# Mutating a nanobody against a PqqD family protein

The starting design was a nanobody whose three binding loops all rested on its target, a PqqD family protein from Sphingobacteriaceae. All structures and binding effects here come from modelling, and none has been tested experimentally.

Target sequence: MLNITSKIIRNSDKFLSSSLGNEIVMMNTTNGTYIGLNEVSSNIWNYLENERTVGEIIDLLLNDYDVSRENCEPQTVECLEKMEKQGIIVVL

Starting nanobody: EVQLQASGGGLVQAGGSLRLSCAASGRTFLLGAMAWFRQAPGKEREFVTAIYSSRGSTSYTDSVKGRFTISRDNAKNTVYLEMNSLKPEDTAVYYCATSLIYILREKPPEEDFDYWGQGTQVTVSS

Structure prediction before any mutation:
């Protein structure tokens, strides 16, 4: 149920993260599982060092990558929804 | 929006080799891990191998280690499975799958994967 005005923060209390090159690996401290982010998803995590709206995340991706909004926006929303389902991020 | 096309299956004698391909198309911008699963007649679909987007890290189910090799061509959004020393018990439909983020598990379940191909039949005769 995310839209471009939805506000996103990291769920920092639940995850320990470490960078591996351009990618991030995170451990869920509650259940001990590990989650990996590819290079692009890791940049989304980095953008969330501060609270961002979904629209701001998309704009940052369009600025940093040669991708059309038509391709970027739907898959970014899907990625954020999966991150929320895994508890990596929180929607305010 | 993401489509996976698996190919390269066929009939081969025990001890033989096959190479499977899985091409991803559509909105591939955020795809992370790519994996192969297989389903033998009368059995549940099982994990075979995965390749993660980082540096080509791989995992394999025990029964295929040393015989199967997964690789990736990022320019073509294509993953390959080289299968050597094939055994009759490798007979199955092989499915490729991909995920947006990946959960690191010894045997990742089907639920970890977001998009699935139609599969390609591999038959190994004795």
């Amino acid at each position: 149920m995310l839209n471009i005005t939805s506000k996103i923060i990291r769920n920092s209390d639940k995850f320990l993260s470490s960078s591996l090159g351009n990618e991030i690996v995170m451990m869920n401290t509650t259940n001990g599982t590990y989650i990996g982010l590819n290079e692009v998803s890791s940049n989304i995590w980095n953008y969330l060092e501060n609270e961002r709206t979904v629209g701001e995340i998309i704009d940052l991706l369009l600025n940093d990558y040669d991708v059309s909004r038509e391709n970027c926006e739907p898959q970014t929303v899907e990625c954020l929804e999966k991150m929320e389902k895994q508890g990596i991020i929180v929607v305010l | 929006e993401v489509q996976l096309q698996a190919s390269g299956g066929g009939l081969v004698q025990a001890g033989g080799s096959l190479r499977l391909s899985c091409a991803a198309s559509g909105r591939t911008f955020l795809l992370g891990a790519m994996a192969w699963f297989r389903q033998a007649p009368g059995k549940e679909r099982e994990f075979v191998t995965a390749i993660y987007s980082s540096r080509g890290s791989t995992s394999y189910t025990d029964s295929v280690k040393g015989r199967f090799t997964i690789s990736r061509d990022n320019a073509k959004n294509t993953v390959y499975l080289e299968m050597n020393s094939l055994k009759p018990e490798d007979t199955a439909v092989y499915y490729c799958a991909t995920s947006l983020i990946y959960i690191l598990r010894e045997k990742p379940p089907e639920e970890d994967f977001d998009y699935w191909g139609q599969g390609t039949q591999v038959t190994v005769s004795s």

Numbering runs sequentially along each chain. The binder's CDR1 loop lay against target V40 and Q75, while CDR2 reached target E23. CDR3 paired with the target's strand at Y34 and G36 and leaned on the helix bearing E78 and K82.

## S54D

Binder S54, in CDR2, touched and hydrogen-bonded to target E23. Aspartate was predicted to bind about as well, so the starting design stayed. D54 kept a backbone bond to E23 but sat near the like charges of target E23 and E39, apparently at little net cost.

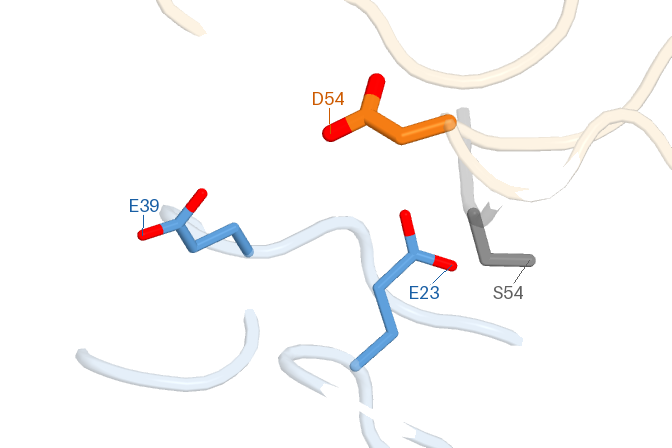
S54D beside target E23 and E39, with the old side chain gray, the new one orange and target residues blue. Each close-up shows one of several predicted models, with close polar atoms joined by dashes; the text counts only contacts that most of the models share.

## R27H, I101L and Y102D

In CDR1, R27 touched target P74; in CDR3, I101 met target L37 and K82, and Y102 bonded to target E23 and G36. This mutant was predicted to bind better and became the running best.

H27 hydrogen-bonded to target N71, L101 lay against target K82 and M83, and D102 retained the backbone pairing with G36. No single mutation could be credited.

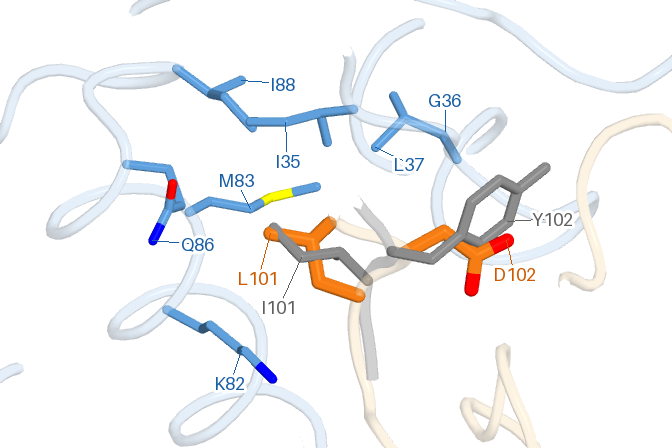
I101L and Y102D near target G36, K82 and M83.

## L100K

Binder L100, in CDR3, rested on target Q75 and E78. Lysine was predicted to diminish binding sharply, despite hydrogen-bonding to Q75 and forming a salt bridge with E78. Those bonds may not have repaid the cost of drawing a charge out of water.

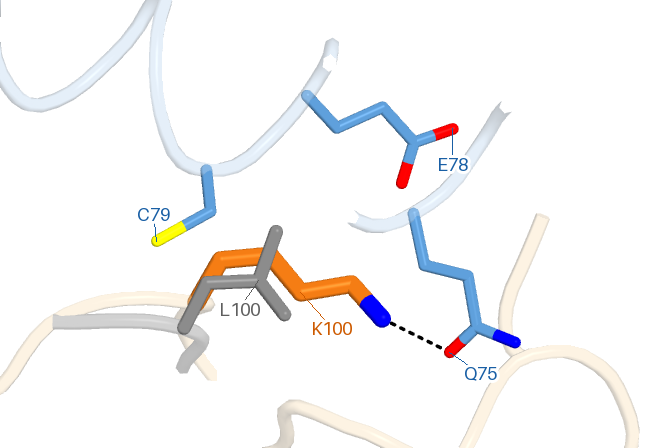
L100K beside target Q75, E78 and C79.

## R55I, L100Y and D114W

CDR2's R55 touched target L20, while in CDR3, L100 met target Q75 and E78, and D114 formed a salt bridge with target K82. By the model, this mutant was less likely to bind.

Y100 gained a hydrogen bond to E78, but I55 left L20, and W114 touched E78 and K82 without a salt bridge. Either loss could have contributed.

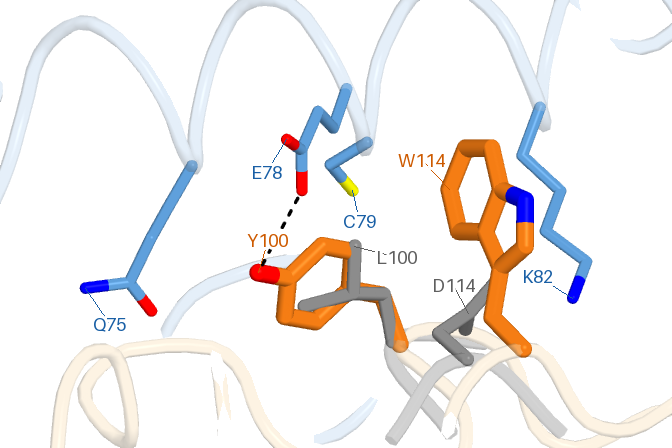
L100Y and D114W along target Q75, E78, C79 and K82.

## D102T

Binder D102 paired backbone to backbone with target G36. With threonine, the design was predicted to bind worse. The pairing survived, leaving no clear explanation, although neighbouring binder I103 lost touch with target Q86.

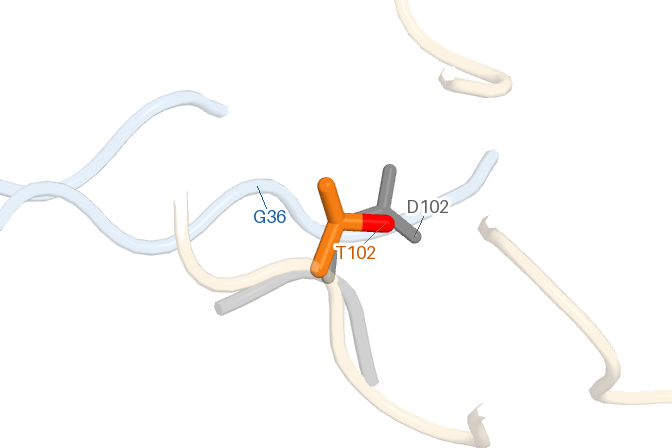
D102T beside target G36.

## R55Y

Binder R55 lay on target L20 and made a backbone hydrogen bond with E23. Tyrosine was predicted to boost binding and was carried forward. It stayed on L20 and hydrogen-bonded to the target backbone at L20 and G21. A ring may have suited this surface better than a flexible, charged chain.

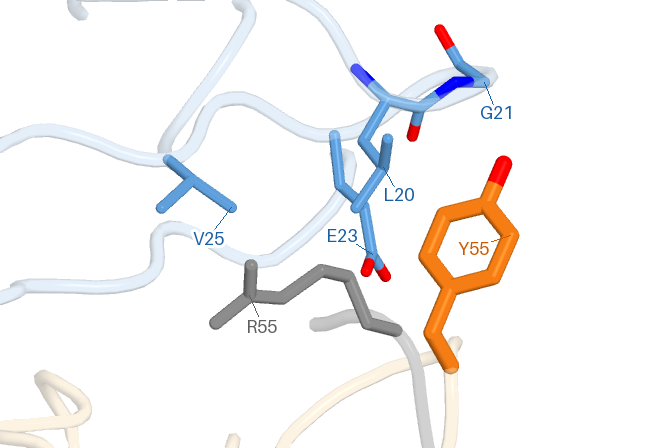
R55Y near target L20, G21, E23 and V25.

## F29Y, L31T and L101Y

In CDR1, F29 sat among target V40, L61, Y65 and V67, and L31 made a backbone bond with target N38. Binder L101 touched target I35, K82, M83, Q86 and I88. The combination was predicted to bind far worse than the running best.

T31 kept its bond and Y101 retained most neighbours, but Y29 left L61 and Y65 and hydrogen-bonded to target T76. Adding hydroxyls to two largely nonpolar sites may have been costly.

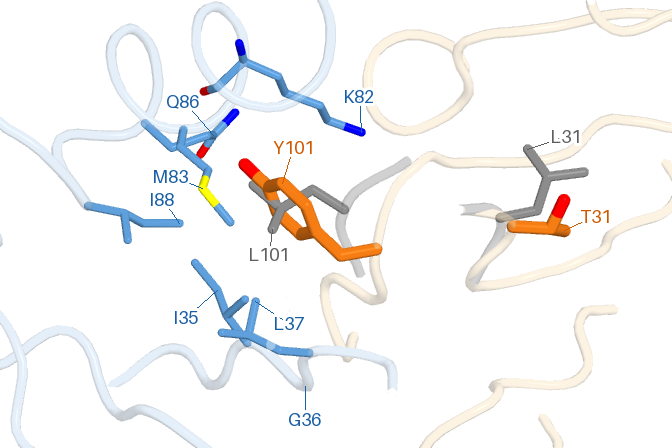
L101Y and L31T with target I35, L37, K82 and M83.

## G32L

Binder G32, in CDR1, only grazed target N38. Leucine made the design much less likely to bind, by the model. L32 pressed against N38, while binder L30 and L31 lost their backbone bonds to it, suggesting that the added bulk displaced the loop.

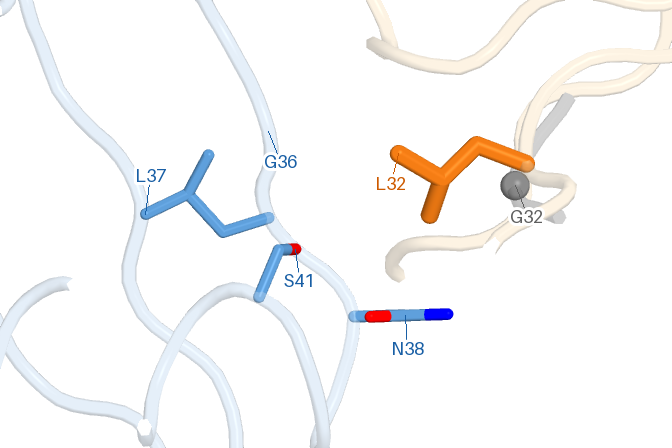
G32L near target G36, L37, N38 and S41.

## F29Y

Binder F29, nestled among target V40, L61, Y65 and V67, was now mutated alone. Tyrosine was predicted to diminish binding. It hydrogen-bonded to the backbone of target C72 but kept only V40 of those neighbours, so the hydroxyl probably fitted this hydrophobic pocket poorly.

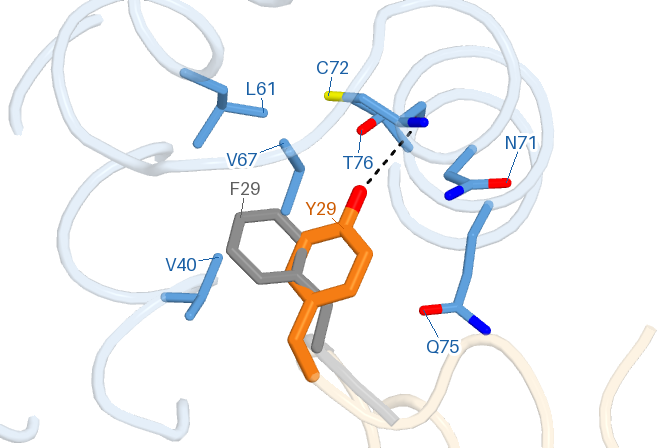
F29Y among target V40, L61, V67 and C72.

## L30G

CDR1's L30 reached between target helices, touching V40, S41, Q75, T76 and C79. The glycine mutant was predicted to bind far worse. Only a backbone bond to target N38 remained, and removing the side chain likely left a cavity.

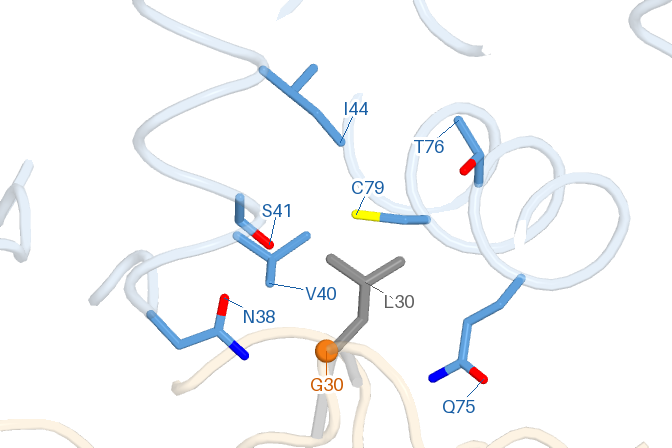
L30G amid target N38, V40, Q75, T76 and C79.

## D102L

Binder D102 both rested on target G36 and paired with its backbone. By the model, the leucine mutant was far less likely to bind. L102 kept the hydrogen bond but lost the packing. Together with threonine's result, this suggested a preference for a short, polar, perhaps acidic side chain.

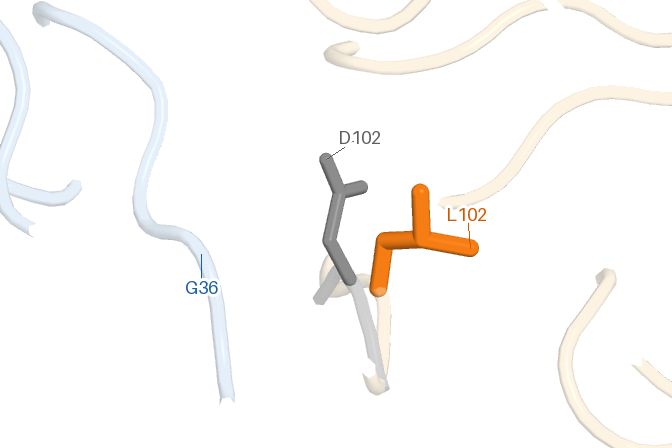
D102L beside target G36.

## L30T, L100F and Y115F

Binder L30 sat between target V40 and T76, L100 touched target Q75, E78 and C79, and CDR3's Y115 hydrogen-bonded to E78. Together, the mutations were predicted to diminish binding greatly.

T30 kept only a backbone bond to target N38, F100 left Q75, and F115 lacked the hydroxyl that had bonded to E78. Position 30 echoed the glycine mutant, though its share of the damage was not isolated.

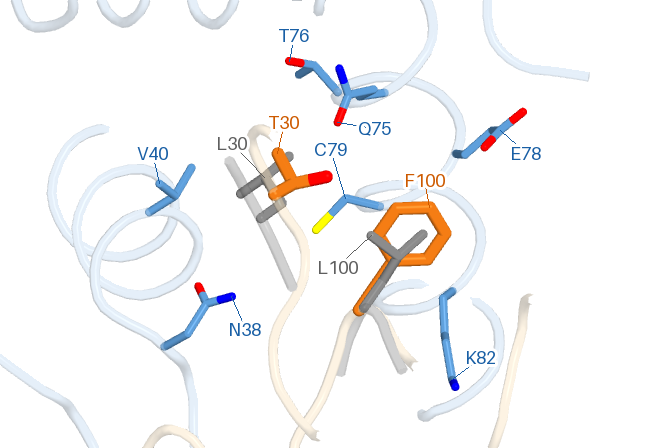
L30T and L100F near target V40, Q75, E78 and C79.

## Y55F

Binder Y55 touched target L20 and hydrogen-bonded to the backbone of L20 and G21. Phenylalanine was predicted to bind better, giving a new running best.

F55 spread across target L20, E23, I24 and V25, with a backbone bond to E23. The hydroxyl thus seemed dispensable, and its removal may have let the ring settle onto the mostly hydrophobic strand surface.

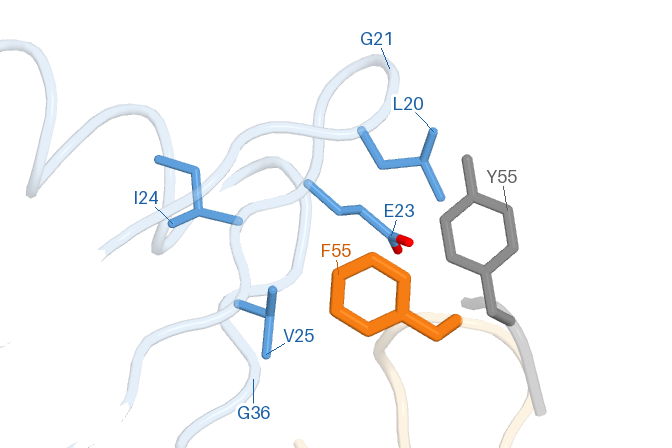
Y55F against target L20, E23, I24 and V25.

## L30V

Binder L30 now contacted target V40, I44, Q75 and T76. With valine, the design was predicted to bind much worse. V30 touched target V40, Q75 and C79 but missed I44 and T76, suggesting that reach mattered as well as hydrophobicity.

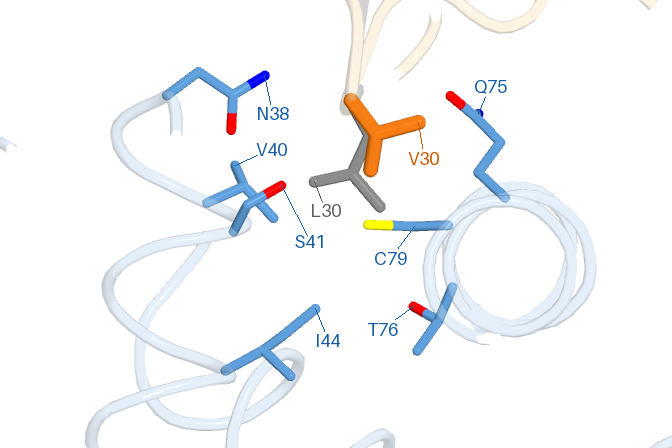
L30V among target V40, I44, Q75, T76 and C79.

## F29Y, L104M and D114N

Binder F29 occupied its hydrophobic pocket, CDR3's L104 covered target Y34, I35 and G36, and D114 paired with the charge of target K82. This mutant was far less likely to bind, by the model.

Y29 touched only target V40, M104 held only Y34, and N114 traded the salt bridge for hydrogen bonds to target E78 and K82. F29Y probably contributed, having been unfavorable alone.

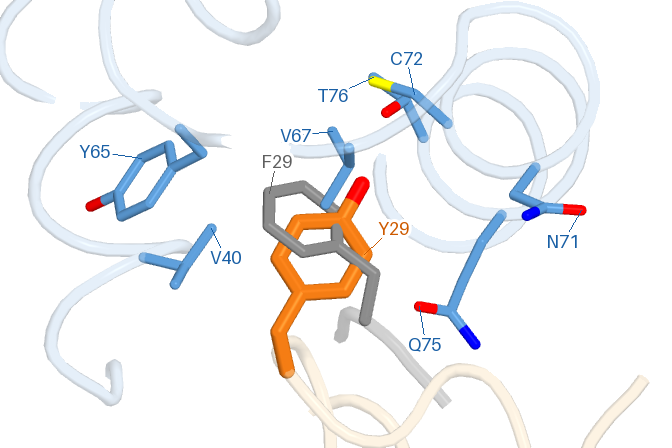
F29Y near target V40, Y65, V67 and C72.

## L104R

Binder L104 lay along target Y34 to G36, pairing with the backbone of Y34. Arginine was predicted to diminish binding severely. It lost that pairing and scarcely reached the strand, which likely offered a long, charged chain little to hold.

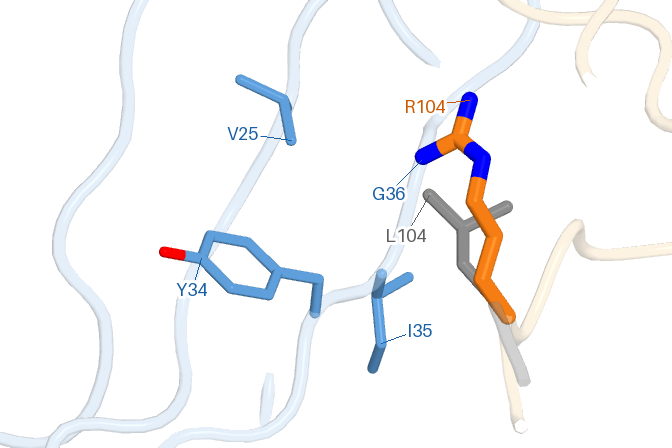
L104R beside target V25, Y34, I35 and G36.

## L30W, F55W and D112A

Binder L30 reached target I44 and T76, F55 covered the patch around target L20, and CDR3's D112 made a backbone bond with target K82. The mutant was predicted to bind far worse.

A112 kept its bond, but W30 lost I44 and T76, lying against target V40, C72 and Q75, while W55 retained only target L20 and V25. Tryptophan may have been too large at either site.

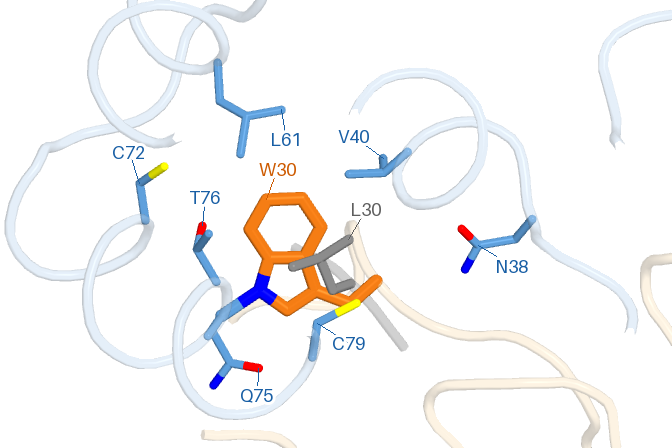
L30W among target V40, C72, Q75 and T76.

## The final design

The best design carried R27H, R55F, I101L and Y102D. It was predicted to bind far better than the start, with a confidently modelled interface.

Final nanobody: EVQLQASGGGLVQAGGSLRLSCAASGHTFLLGAMAWFRQAPGKEREFVTAIYSSFGSTSYTDSVKGRFTISRDNAKNTVYLEMNSLKPEDTAVYYCATSLLDILREKPPEEDFDYWGQGTQVTVSS

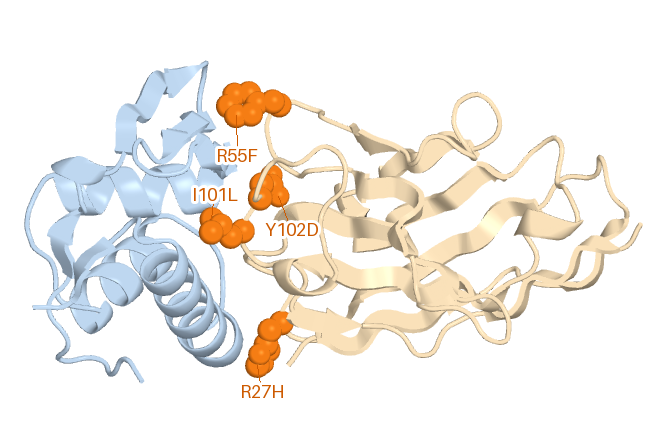
The final complex, with the target pale blue, the binder pale orange and mutated side chains as orange spheres.

## What this target wants

The predictions favored closely fitting hydrophobic side chains on the binder: F29 in the pocket by target V40 and L61, L30 between the helices, F55 over target L20 and V25, and L104 along the strand at target Y34. They also favored aspartate at binder position 102 over threonine or leucine, and glycine over leucine at 32. Binder L100, L101, D114 and Y115 held the helix around target E78 and K82, though only L100 was mutated alone.

The changes to avoid were shrinking L30, adding a hydroxyl to either phenylalanine, and putting positive charge at 100 or 104. In these models, a new hydrogen bond seldom made up for lost nonpolar fit.